User: The target is a DUF4440 domain-containing protein from Gammaproteobacteria: MARVRRRAATAMAGAHMSAVLQPAHVEAAEARLWEALIQWQPQQLRALLSPALFLTDDDGRRQDASALLAGWNARHIRVVAIERQQTEQLACGAMVLVTGELRIHLDGGQGRQLHCMRLLRVWARCTGAPGVHLLSLCMLPATPRTH

The starting design is a 64-residue minibinder: MKLDDLTDEELDEYAELAYQMHKNGISLKELKEQIDRLKNSDLKFESDEEALFYALIELFKARQ

Predicted complex (target, then binder):
């Protein structure tokens, strides 16, 4: 606790802080993210992802987003559709946290598959960069509703 | 808060807290209520993000 507080306070001592991030700007960024995945637009994906992106998979392991996407591309896995359910948002300064269930339809060589997961996304506005960037993404399997 | 000003260690601590909140099913409504309680207390925070970190830690401890 105290170590994190002191470090965070020191790191945030800069003279120019990011402006408060509005939820509507985040909703637009999420729509662009999902569309860039479905249309497979790597340049738009790079524009949305923070260079410091922290990505965890459903086992809690850290993942490299570029390696993950490259692996999908090499195996010809494509995102066909994304359906958002039960979305919540919390704005906190320069960050907006978004949670909810997502139904992700993938198409690989063995037909379409549905993956249901709960995602936490953290979007941030950074000093000196236009727009919002995805700072963190944490994946968990959706709670099974049926067997 | 600026991404370039945070160390890798600070980013890891934030990510672990966010992951634990998510894994333990703590809702964003609960998190907002805790943030509001902390900001209405005598504690002083240098940023909304700091209050967020304290709220996450308190909610995680209460879950245990």
């Amino acid at each position: 606790m105290a170590r994190v507080r002191r470090r965070a306070a020191t790191a945030m001592a800069g003279a120019h802080m990011s402006a408060v991030l509005q939820p509507a700007h985040v909703e637009a960024a999420e729509a662009r993210l999902w569309e860039a995945l479905i249309q497979w637009q790597p340049q738009q994906l790079r524009a949305l992802l923070s260079p410091a992106l922290f990505l965890t998979d459903d086992d809690g392991r850290r993942q490299d987003a570029s390696a993950l996407l490259a692996g999908w591309n090499a195996r010809h896995i494509r995102v066909v559709a994304i359906e958002r359910q039960q979305t919540e948002q919390l704005a906190c300064g320069a960050m907006v946290l978004v949670t909810g269930e997502l139904r992700i339809h993938l198409d690989g060589g063995q037909g379409r598959q549905l993956h249901c997961m709960r995602l936490l996304r953290v979007w941030a506005r950074c000093t000196g960069a236009p727009g919002v960037h995805l700072l963190s993404l944490c994946m968990l399997p959706a709670t099974p509703r049926t067997h | 808060m600026k991404l370039d000003d945070l160390t890798d260690e600070e980013l890891d601590e934030y990510a672990e807290l966010a992951y634990q909140m998510h894994k333990n099913g703590i809702s964003l409504k609960e998190l907002k209520e805790q943030i509001d309680r902390l900001k209405n207390s005598d504690l002083k925070f240098e940023s909304d993000e700091e209050a967020l970190f304290y709220a996450l830690i308190e909610l995680f401890k209460a879950r245990q």

Where does it sit?

Model: Its three helices lie against a largely hydrophobic set of target strands carrying F54, L90, M95, L97, L120, V122 and L140, bordered by loops around R62, A94 and T127. All the structures and outcomes here are computed predictions, not measurements.

User: What happens with A15->G and L28->F in the binder?

Model: This variant comes out far behind in the prediction. In the parent sequence, meaning the best design so far, binder A15 in helix 1 rests on target F54, while L28 in helix 2 fits against target E88 to L90 and L97 to T99. The variant has no reliable placement. Glycine may loosen the helix, or phenylalanine may crowd the strands, but the two effects cannot be separated.

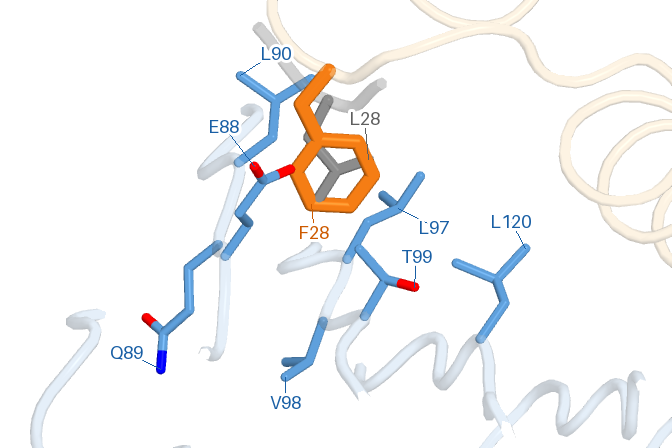
L28->F is shown near target L90, L97 and T99, with the old side chain gray, the new one orange and target residues blue. Dashes in these pictures mark polar contacts in a single prediction; the discussion ignores those that don't recur across predictions.

User: How about K32->I?

Model: It falls far behind in the prediction. Binder K32 in helix 2 lies against target L90, and with isoleucine the binding arrangement becomes uncertain. Lysine can pack with its flexible carbon chain while leaving its charge in water, which a branched hydrophobic residue may be unable to mimic.

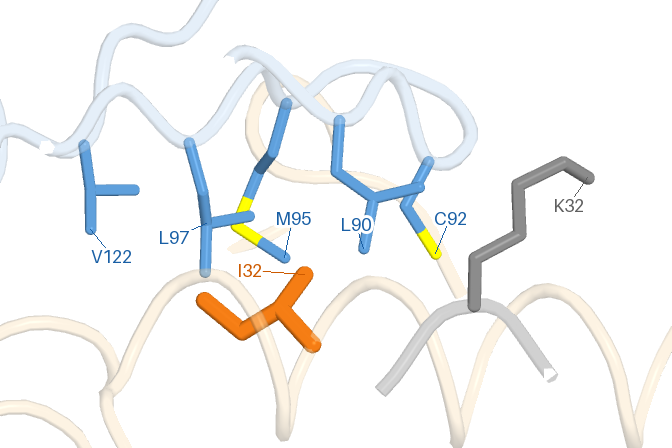
K32->I is overlaid on the parent pose beside target L90, C92 and M95.

User: What does L28->T do?

Model: The prediction puts it far behind. Binder L28 spans two target strands, touching L90 and L97 among others, whereas the threonine variant finds no dependable position. Threonine is shorter, more polar and less suited to helices, so it probably covers this patch poorly.

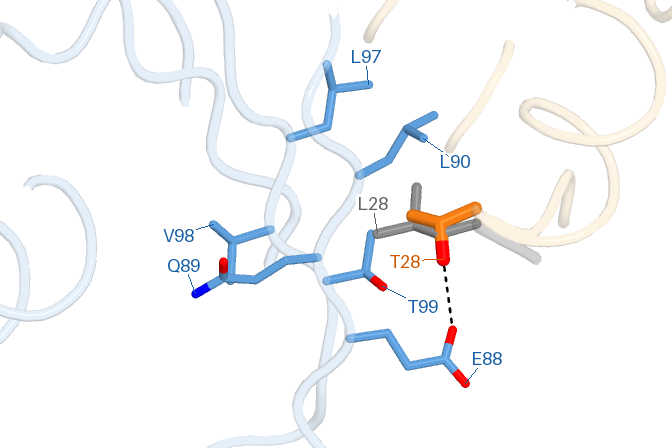
L28->T appears against target E88 to L90 and L97 to T99.

User: And H22->N, in helix 1?

Model: That comes out behind in the prediction. Binder H22 hydrogen-bonds to the backbone of target R118, L120 and C138, and packs against those residues plus L119 and L140. Asparagine keeps only the packing with L120 and L140. The binder shifts, bringing its A18 against target L120, but that apparently does not make up for the ring's surface and hydrogen bonds.

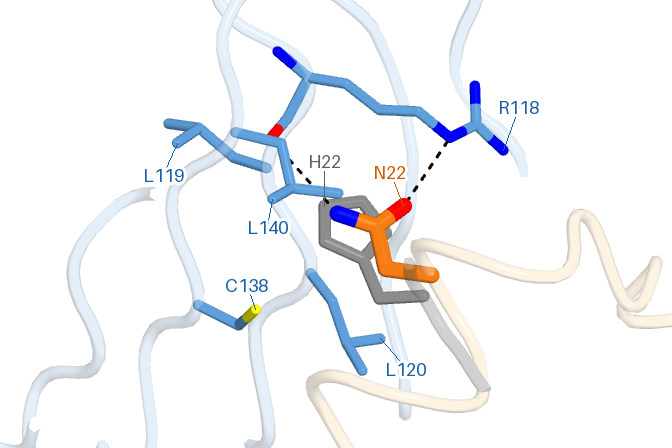
H22->N is shown among target R118, L119, L120, C138 and L140.

User: What if the change is L28->K?

Model: Lysine lands far behind in the prediction. The contacts of binder L28 with target L90, L97 and their neighbors give way to an unresolved arrangement. A likely cost is bringing a positive charge onto a patch that leucine shields from water.

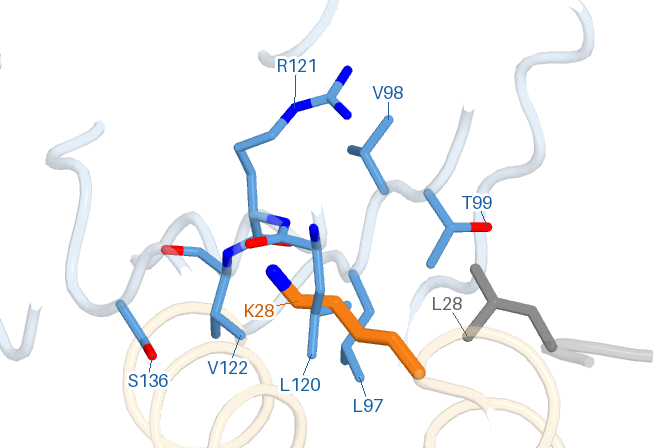
L28->K is superimposed on the parent pose near target L97, T99 and L120.

User: How do L11->I and S47->L fare together?

Model: They come out far behind in the prediction. Binder L11 in helix 1 only grazes target A52, and binder S47, in a loop, only grazes target M12, yet the variant cannot be placed with confidence. Such light contacts do not explain the result.

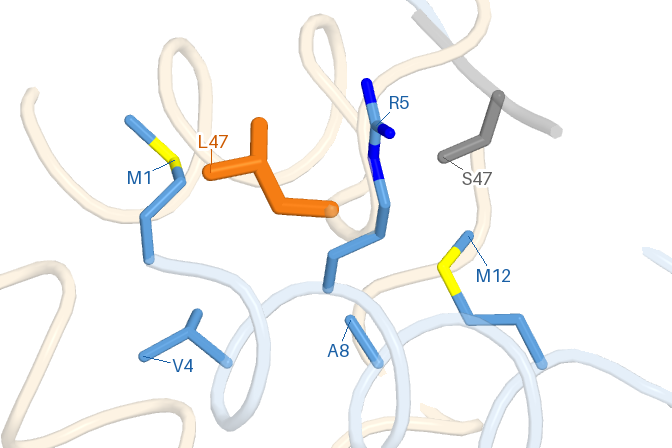
S47->L is laid onto the parent pose near target R5, A8 and M12.

User: What about E49->L with E50->D, in helix 3?

Model: In the prediction, this pair ends up far behind. Binder E49 touches target M12 and M95 and hydrogen-bonds to the backbone of A94, while binder E50 hardly reaches target R5. No trustworthy complex emerges for the variant. Leucine's side chain cannot form hydrogen bonds, and aspartate favors helices less than glutamate, so either change could contribute.

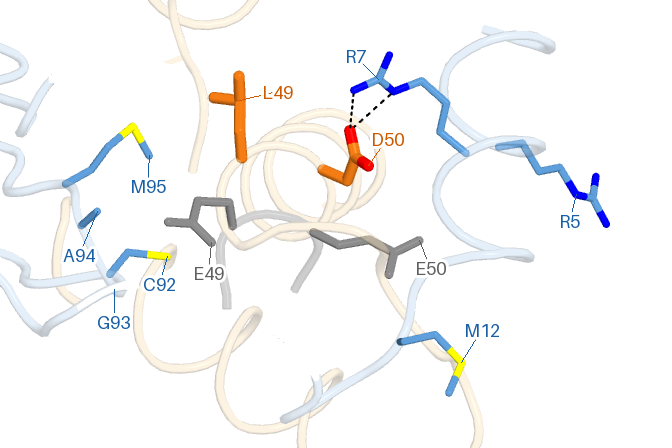
E49->L and E50->D are shown with target R5, M12, A94 and M95.

User: What is the effect of L31->F?

Model: It comes out far behind in the prediction. Binder L31 in helix 2 meets target L90, leucine against leucine, and with phenylalanine the docking is unclear. Both side chains are hydrophobic, which suggests that the ring's size or shape is the difficulty.

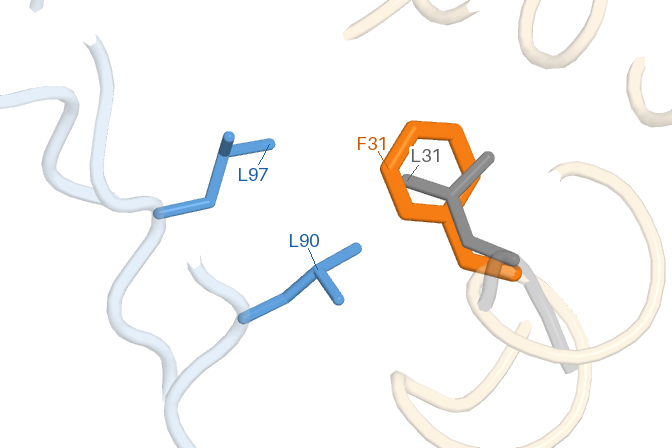
L31->F is overlaid on the parent pose next to target L90 and L97.

User: And L28->Y?

Model: Tyrosine trails far behind in the prediction. Binder L28 nestles among target L90, L97 and T99, but the variant has no well-defined position. A rigid ring with a hydroxyl group may be too long for that space.

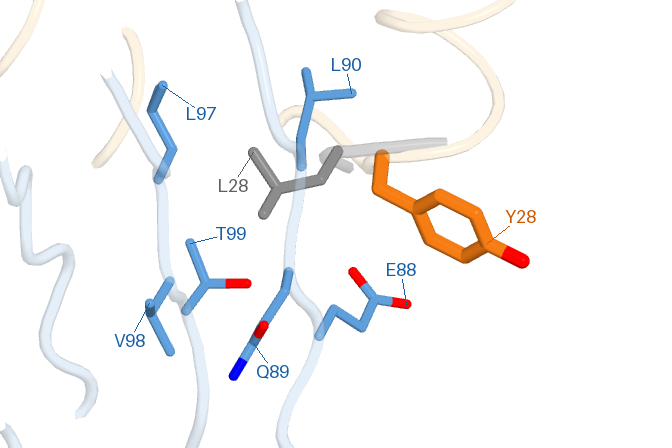
L28->Y is placed on the parent pose among target E88, L90, L97 and T99.

User: What comes of E13->L with D48->V?

Model: The variant is far behind in the prediction. Binder E13 in helix 1 touches target V4, and binder D48 in helix 3 touches target C92; the replacements' contacts cannot be read reliably. Both changes trade an acid for a hydrophobic group, perhaps where exposure to water matters, but neither is tested alone.

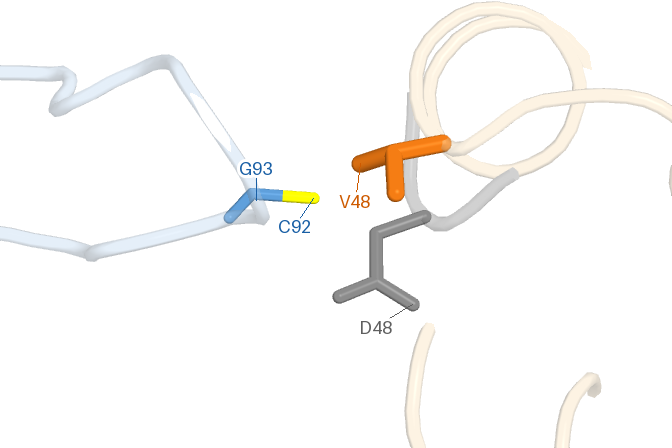
D48->V is superimposed on the parent pose beside target C92 and G93.

User: How does L28->E compare?

Model: It finishes far behind in the prediction. The packing of binder L28 across the strands is replaced by no convincing arrangement. Glutamate would put a negative charge near target E88 and against hydrophobic L90 and L97, both plausibly unfavorable.

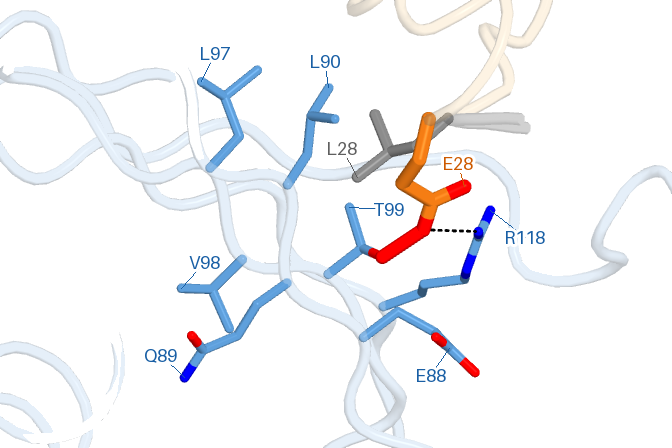
L28->E is shown near target E88, L90, L97 and R118.

User: What happens with A18->F?

Model: This variant comes out far ahead in the prediction and becomes the parent sequence. Binder A18 in helix 1 scarcely reaches target L120, whereas phenylalanine packs against L97 and V122, probably filling hydrophobic space that alanine leaves empty.

The binder also shifts. Its Y19 gains hydrogen bonds to the backbone of target D58 and G60, and its K23 bonds to the D58 backbone too. Binder L3 leaves target L135, and binder H22 loses its bond to target L120.

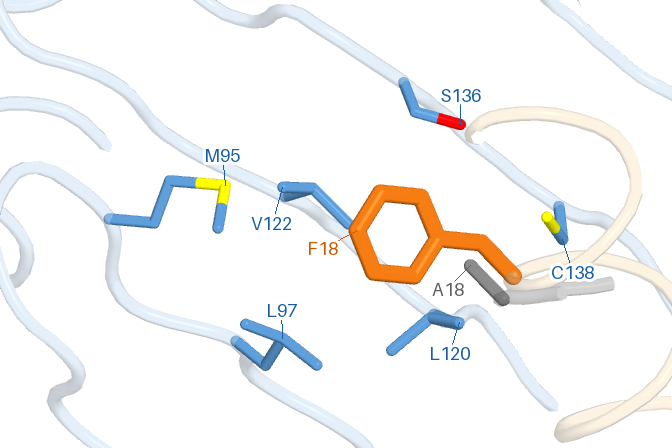
A18->F is shown with target M95, L97, L120 and V122.

User: With F18 in place, what about K32->T and D48->N?

Model: The pair falls behind in the prediction and is not kept. Threonine at binder position 32 only brushes target L90, where lysine packs, while N48 retains the contact with target C92. The binder moves, losing hydrogen bonds from its D4 to target T127 and from its Y19 to target D58 and G60. Poorer coverage of L90 may matter, though so may the charge lost at 48.

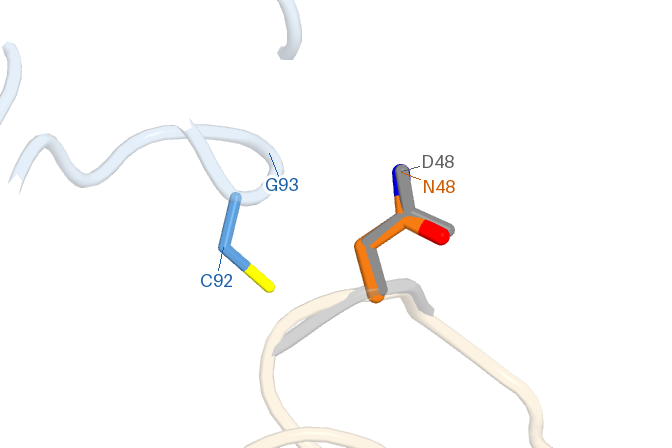
D48->N appears beside target C92 and G93, with the old binder laid onto the new pose.

User: And L6->M together with A15->G?

Model: They come out ahead in the prediction, and both join the parent sequence. Binder position 6, in a loop, has no consistent target contact with either residue. Binder A15 rests on target F54, while glycine only skims F54 and S136.

Elsewhere, binder Y19 gains packing with target C138, and binder D48 with target G93. Y19 loses its bonds to target D58 and G60, and binder D12 leaves target F54. Removing a methyl group may let helix 1 settle differently, but the gain cannot be assigned to either change.

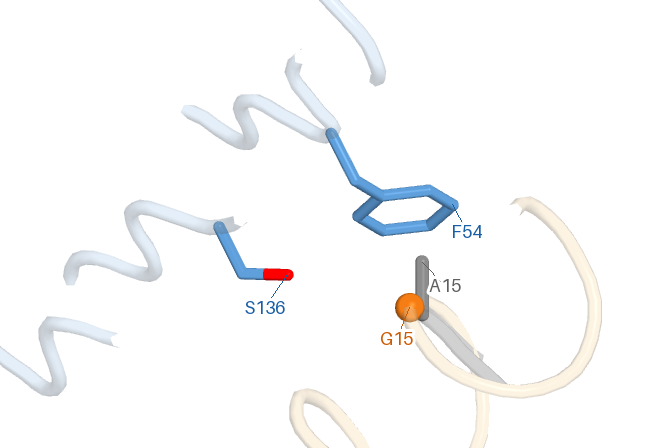
A15->G is shown next to target F54 and S136.

User: What do Y14->F and H22->Y do?

Model: The prediction places this variant ahead, so both changes carry forward. Binder Y14 has no stable target contact in the parent sequence, whereas F14 packs against target M95, a suitably nonpolar partner.

Binder Y22 keeps histidine's packing with target R118, L119, L120 and L140, trades C138 for T99, and hydrogen-bonds to the backbone of L119 instead of R118. Binder M21 loses contact with target L120. Either new ring, or both, could account for the gain.

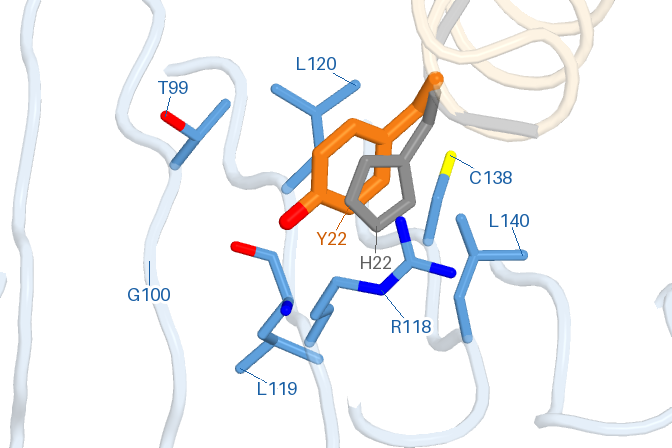
H22->Y is shown among target T99, R118, L119, L120 and L140.

User: How about Y22->H with K32->R?

Model: It comes out about level in the prediction, and the parent sequence stays. Binder H22 bonds to the backbone of target R118 and C138 in place of L119, and binder M21 regains target L120. Binder R32 packs against target L90 as lysine does, adding a hydrogen bond to the Q89 backbone. Both changes may be neutral, or their effects may cancel.

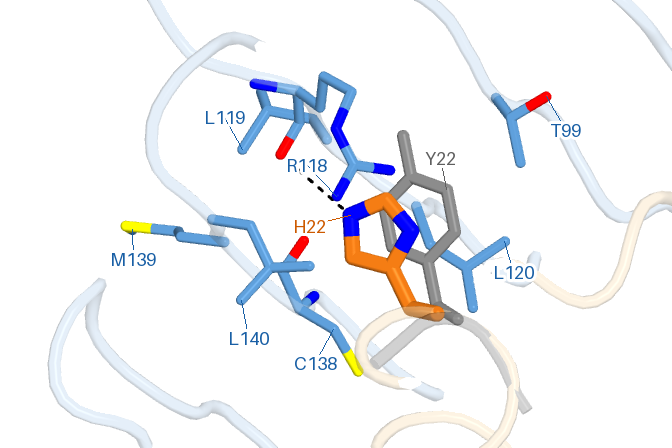
Y22->H appears with target R118, L119, L120, C138 and L140.

User: Which design is best overall?

Model: The best carries L6->M, Y14->F, A15->G, A18->F and H22->Y. It comes out far ahead of the start in the prediction, with a confidently modelled interface: MKLDDMTDEELDEFGELFYQMYKNGISLKELKEQIDRLKNSDLKFESDEEALFYALIELFKARQ

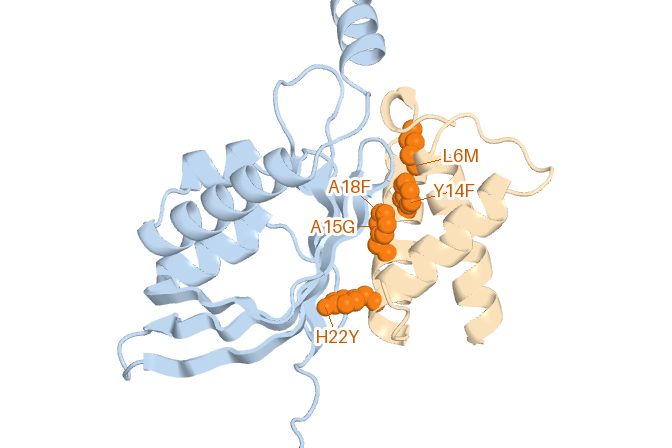
The whole final complex shows the target in pale blue and the binder in pale orange, with side chains that differ from the start as orange spheres.

User: What does this target want from a binder?

Model: The predictions favor aromatic side chains along binder helix 1. The clearest case is F18 against target L97 and V122. Position 22 suits a ring that can hydrogen-bond, tyrosine or histidine, beside target R118 to L120. Binder F14 and Y19 extend the packing to target M95 and C138, although F14, like M6 and G15, is supported only as part of a pair.

On helix 2, they favor leucine at 28 and 31 and a long, flexible lysine or arginine at 32, all around target L90. At the edges, the best design keeps its acids: D12 forms a salt bridge with target R62, and D48 and E49 lie along target C92 to M95.

The predictions argue against asparagine at 22, isoleucine at 32, phenylalanine at 31, and short polar, charged or aromatic residues at 28. Those changes are tested only before F18 is present, so their cost in the best design is uncertain. Added bulk appears to help where space is unfilled, as at 18, and to hurt where leucine already fits.